# Shaping a minibinder against the chaperone NapD

A phenylalanine flanked by valines sits on a strand of the chaperone NapD from Planctomycetia, in a stretch rich in hydrophobic side chains. This protein is our target, and the binder is an 86-residue minibinder.

Target sequence: MIASVVATLEERVRPRQEIIHEISQMPDVEVGETVASGNRIPITIDSSSPNALEEITRRMQACEGVALVDIVFVHFENEPDESLAPATEGIN

Starting binder: SYRLESVSLKDLKTGRVLKIKDVEVAVSERDDHVLVELYLKVEEDGEVFYEYFFLRVRKSSPPPVKVVKLDPNGNELYEATLTLVN

Predicted starting complex, target first:
Amino acid sequence: MIASVVATLEERVRPRQEIIHEISQMPDVEVGETVASGNRIPITIDSSSPNALEEITRRMQACEGVALVDIVFVHFENEPDESLAPATEGIN
Amino acid sequence: SYRLESVSLKDLKTGRVLKIKDVEVAVSERDDHVLVELYLKVEEDGEVFYEYFFLRVRKSSPPPVKVVKLDPNGNELYEATLTLVN
Repeated sequence: MIASVVATLEERVRPRQEIIHEISQMPDVEVGETVASGNRIPITIDSSSPNALEEITRRMQACEGVALVDIVFVHFENEPDESLAPATEGIN
Repeated sequence: SYRLESVSLKDLKTGRVLKIKDVEVAVSERDDHVLVELYLKVEEDGEVFYEYFFLRVRKSSPPPVKVVKLDPNGNELYEATLTLVN
């Protein structure tokens, strides 16, 4: 499952680059270029499940200097409604 | 190297394909995926607005790539259809 999110930073709390560095160290997370506002950071997450996505976004929200994480869900050809039926079906 | 061959944008509330007046794209390649930033200048009903997409596309995924942008309540706003070429 791949999702796009936007993190809103509180720059008065921590240097922006420290916050971005901490977020970018999370597994399967990529940080994009800053948009015009400067304190809104675009992020993509490739997670194994909707629950894993919630966990990652909760960790981002908990980072010192992150005010808000807005989730924009993206759907690719793998259809997210099928993502709960894992590709491990052949194991029993 | 990857580049954007085409992009289209559809308003999912009206079902209409939107007029894209300008496209700015930045592509970054990784080992198993490609990162795409799209800055779209879009016109709908005579009004101009800007849309930004930051996308992750697996190299194993066949084109085209379909992406749905949601509002904070989970309502579908736009569908972007992209073709990347290597």

All structures and effects described here are computational predictions about the interface, not measurements. Each variant is made from the best design so far, called the parent, and compared with it. The starting binder cannot be placed on the target with confidence.

## Binder strand 6 and the loop before it

V68L, on binder strand 6, is expected to leave binding about as it is. The leucine is modelled with a backbone hydrogen bond to target V74, but such a bond needs no particular side chain. The parent stays.

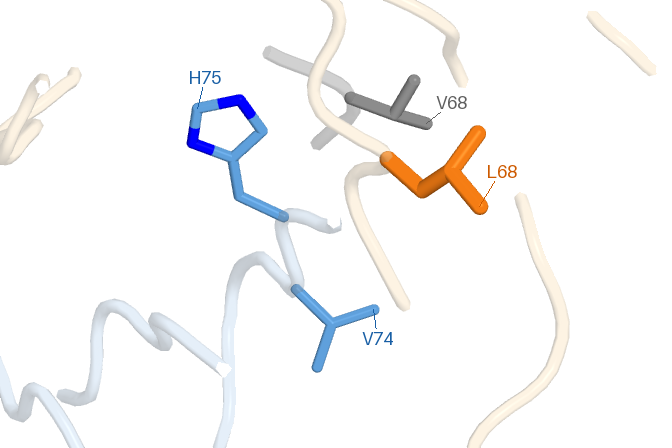
V68L beside target V74 and H75, with the old side chain gray, the new one orange and target residues blue. Throughout, dashed lines are the polar contacts of just the one model drawn; the text counts only contacts that most of the models share.

The predicted verdict on P62K, in the preceding loop, is essentially unchanged binding. Replacing rigid proline with flexible, charged lysine leaves the binder's placement uncertain, and the mutation is dropped.

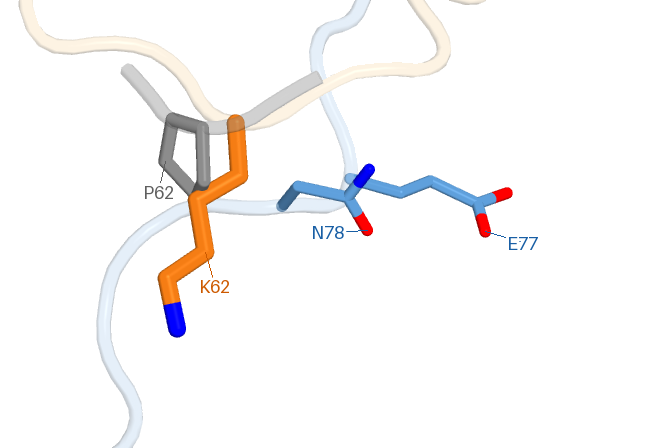
P62K with target E77 and N78.

## Binder strand 5 and its neighbours

With R56H, on strand 5, predicted binding deteriorates. Histidine is shorter than arginine and usually uncharged, but neither design docks reliably, so contacts cannot explain the loss.

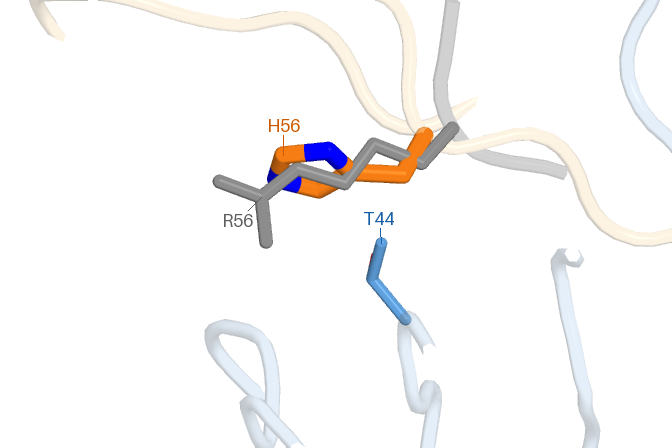
R56H with target T44, the old binder laid onto the new pose.

R56I is expected to weaken the complex. A branched hydrophobic side chain here also leaves the pose unresolved, and the parent keeps its arginine.

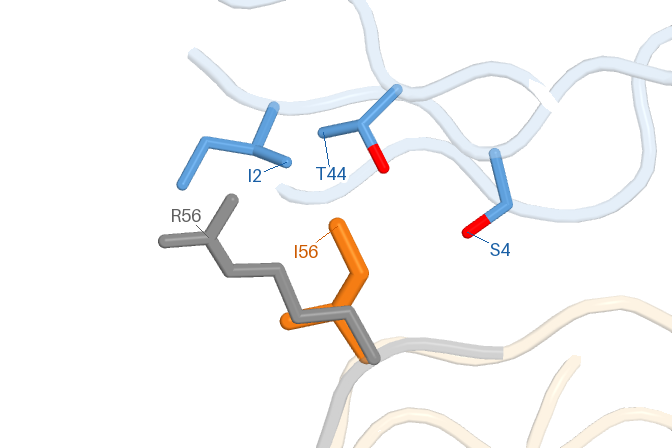
R56I with target I2, S4 and T44, the old binder laid onto the new pose.

E37K/Y52N/L70V is likely a setback. It reverses a charge on strand 4, removes a ring from strand 5 and shortens a side chain on strand 6. With the mutations made together and no dependable pose, none can be singled out.

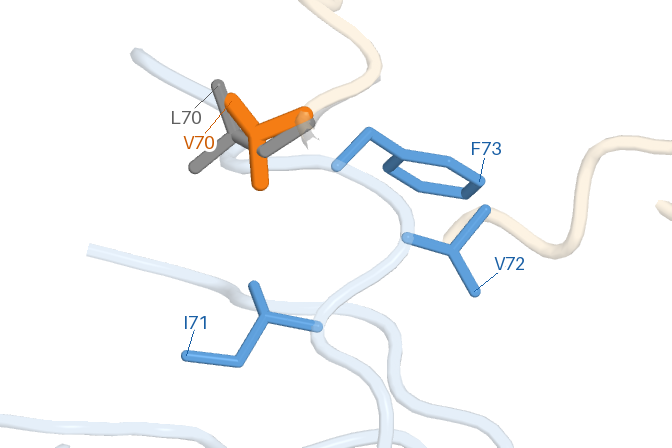
L70V with target I71, V72 and F73, the old binder laid onto the new pose.

For R56I/V65Y/V67L, predicted affinity is lower than the parent's. Enlarging two strand 6 side chains does not rescue the isoleucine, and there are again no trustworthy contacts to read. The starting binder remains the parent.

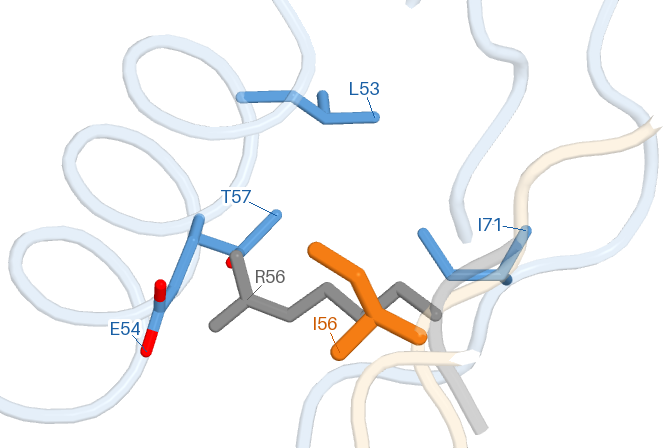
R56I with target L53, E54, T57 and I71, the old binder laid onto the new pose.

R56K is expected to improve binding. The binder now takes a defined position, with its K56 lying against target I2, T44 and D46 and forming a salt bridge to that aspartate. Charge alone cannot be the reason, because arginine is positive too. Lysine may supply a combination that arginine, histidine and isoleucine lack: a slender, flexible chain ending in a compact charge. This variant becomes the parent.

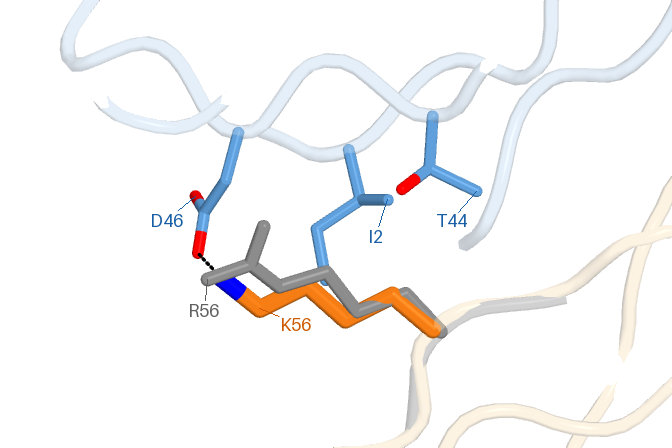
R56K with target I2, T44 and D46, the old binder laid onto the new pose.

## The target surfaces around P42 and V74

The computed verdict on F54M/P62A/L70F is greatly improved binding. On strand 5, binder M54 keeps the phenylalanine's backbone hydrogen bond to target S4 and its packing against V31, G32, P42, I43 and T44, giving up E30. Binder P62 only grazes target N78, and its replacement has no lasting partner. Binder F70 loses the leucine's backbone bond to target V72, but reaches beyond V74 to F76 and P86.

The whole binder also shifts, bringing its L9 and A80 onto target F73 and its F53 onto target V72. Broader hydrophobic contact plausibly explains the gain, although this variant alone cannot apportion the credit. All three mutations are carried forward.

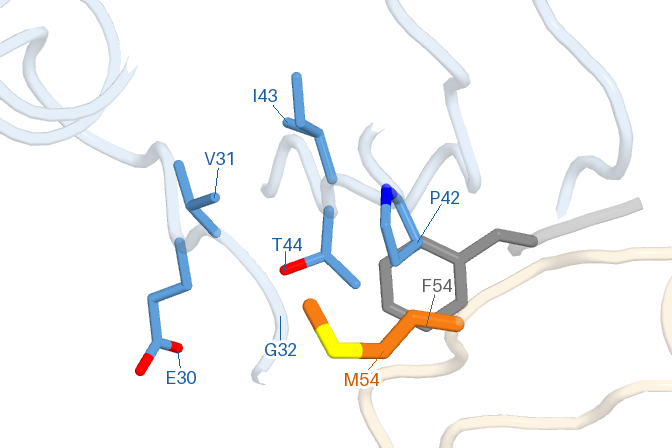
F54M with target E30, V31, G32, P42, I43 and T44.

With the reversion M54F, predicted binding deteriorates sharply. Phenylalanine touches the same target residues as methionine and keeps the bond to S4, but the pose moves. Binder L9, F53 and F70 lose their packing against target F73, V72 and F76, respectively. New hydrogen bonds, from binder S61 to target E77 and between the backbones of binder F70 and target V72, do not compensate.

This isolates M54 as important, and it stays. Its flexible chain probably adapts to a surface where a rigid ring makes the binder sit differently. A residue can keep all its own neighbours and still disturb distant ones.

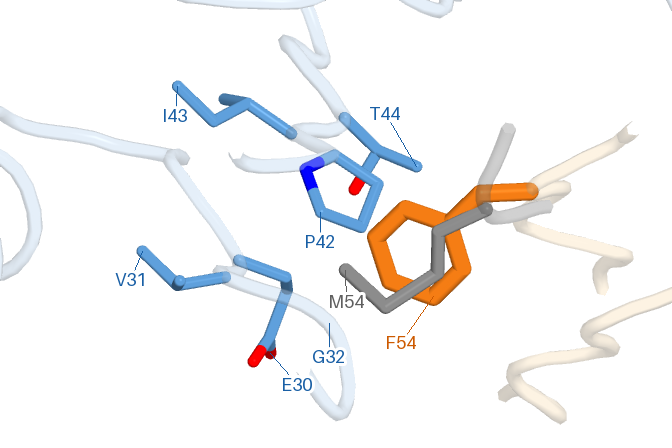
M54F with target E30, V31, G32, P42, I43 and T44.

V68T is expected to strengthen the complex. Threonine retains valine's backbone hydrogen bond with target V74, and elsewhere binder R58 gains contact with target I2. Both side chains are beta-branched and suit a strand, while threonine adds a hydroxyl. Since leucine was neutral in the starting binder, polarity may matter more than bulk here, though the local contacts do not explain the gain. T68 joins the parent.

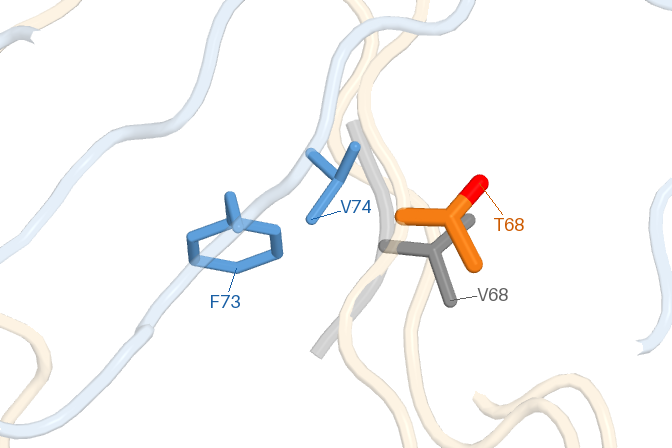
V68T with target F73 and V74.

## Around target T34 and F73

A26S, on binder strand 3, is likely a wash. Alanine and serine both merely brush target T34, and the added hydroxyl finds no hydrogen bond across the interface. The parent keeps alanine.

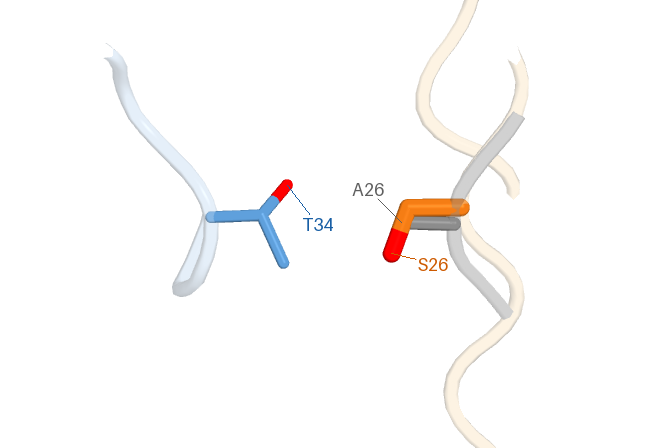
A26S with target T34.

For A80G, on strand 7, predicted affinity is similar to the parent's. Removing the methyl group leaves only glancing contact with target F73, while binder R58 and V67 lose their packing against target I2 and V74. In exchange, binder Y52 meets target R40, binder F53 meets target S4, and binder K69 hydrogen-bonds to the backbone of target V72. These changes may roughly cancel, and the mutation is not kept.

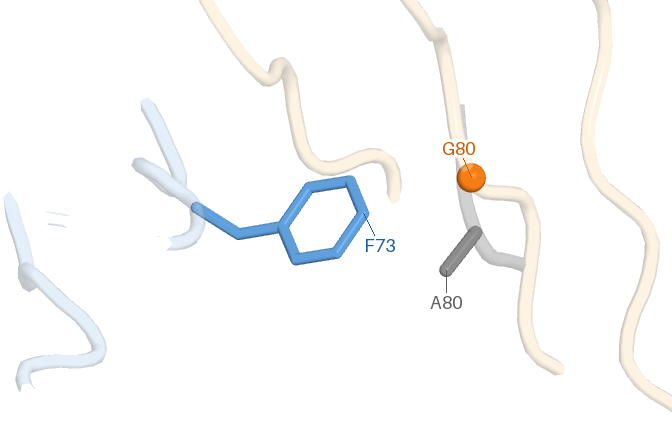
A80G with target F73.

E51Y/F53Y/M54Y, all on strand 5, is expected to weaken binding greatly. Binder Y51 loses the glutamate's faint contact with target V72 and F73, while Y53 and Y54 keep their predecessors' partners. The pose shifts, however, separating binder L9 from target F73 and binder E37 from target P42, and breaking the salt bridge from binder R30 to target E30. This echoes M54F and fits the idea that a ring at binder position 54 is awkward, but the other tyrosines may contribute. The parent stands.

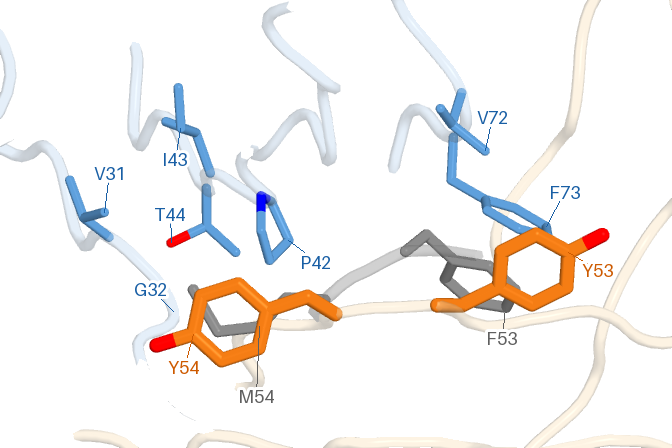
M54Y and F53Y with target V31, G32, P42, I43, T44, V72 and F73.

## The target's acidic residues and F76

The predicted verdict on R30M, in a binder loop, is reduced binding. Arginine forms a salt bridge with target E30, which neutral methionine hardly reaches. Binder H33 gains contact with that glutamate, but binder E37 loses its hydrogen bond to target T34 and binder R58 leaves target I2. The missing charge pair is the simplest explanation, and arginine is retained.

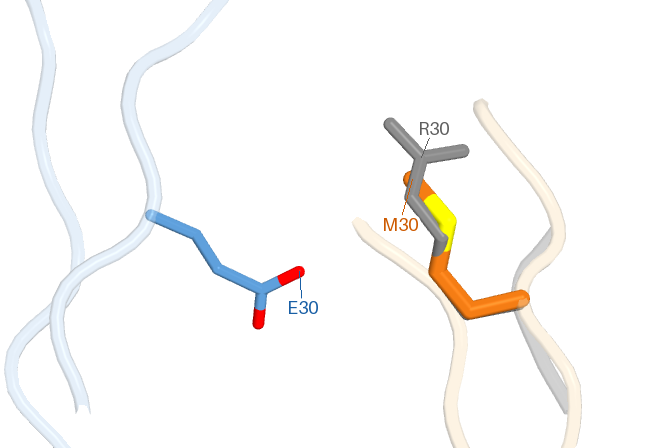
R30M with target E30.

With the reversion F70L, modelled binding deteriorates greatly. The parent's ring rests against target F76, whereas leucine only skims target V72. Binder E37, R58 and V65 also lose their respective interactions with target T34, I2 and H75. This isolates binder F70 as another important part of the earlier triple mutation, probably because its broad ring reaches an aromatic partner and steadies the wider interface. Phenylalanine stays.

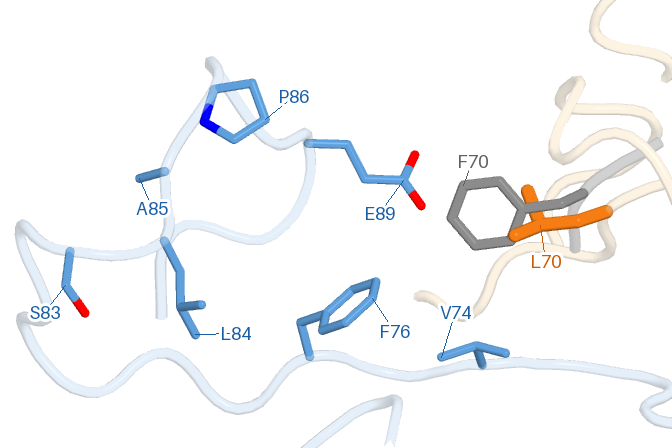
F70L with target V74, F76, S83, L84, A85, P86 and E89.

L35I/R58N/F70Y is expected to weaken the complex severely. In the parent, binder L35 lies against target E30 and binder F70 against target F76, while binder R58 touches target I2 and forms salt bridges with D46 and E77. The variant can no longer be placed reliably. The lost positive charge, the altered branching or the added ring hydroxyl could each be responsible, and none of the mutations is kept.

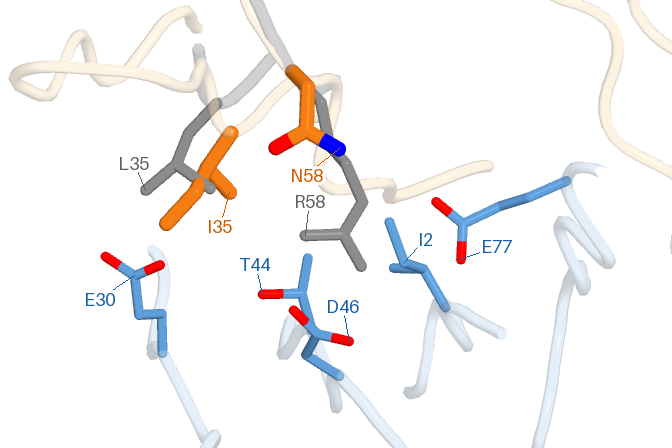
R58N and L35I with target I2, E30, T44, D46 and E77, the variant laid onto the earlier design's pose.

## The whole interface

The best design is the parent established by V68T, carrying F54M/R56K/P62A/V68T/L70F. It is predicted to bind far better than the start, with a confidently modelled interface.

Final binder: SYRLESVSLKDLKTGRVLKIKDVEVAVSERDDHVLVELYLKVEEDGEVFYEYFMLKVRKSSAPPVKVTKFDPNGNELYEATLTLVN

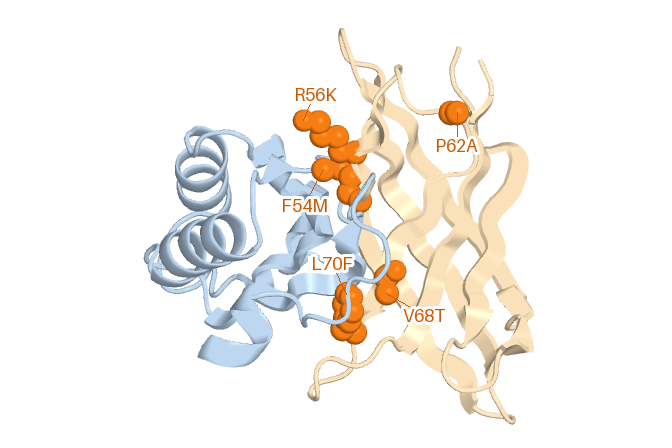
The final complex, with the target pale blue, the binder pale orange and side chains that differ from the start as orange spheres.

The predictions favor an interface carried by binder strands 5 and 6, with backbone hydrogen bonds from position 54 to target S4 and from position 68 to target V74. The best-supported side chains are flexible methionine at 54 against the target surface around P42, lysine at 56 beside target D46, and phenylalanine at 70 against target F76. Threonine is preferred at 68, for less certain reasons.

Around these, the favored design covers target V72 to H75 with binder L9, F53, V65, V67, K69 and A80, mostly through nonpolar contact. It also meets the target's acids with positive charges, pairing binder R30 with target E30 and binder R58 with target D46 and E77, although R58 is never changed alone.

The predictions argue against an aromatic ring at binder position 54, leucine at 70, histidine or isoleucine at 56, and trading the charge at 30 for methionine. They favor side chains that fit locally while letting the rest of the binder stay against the target's hydrophobic stretch from V72 to F76.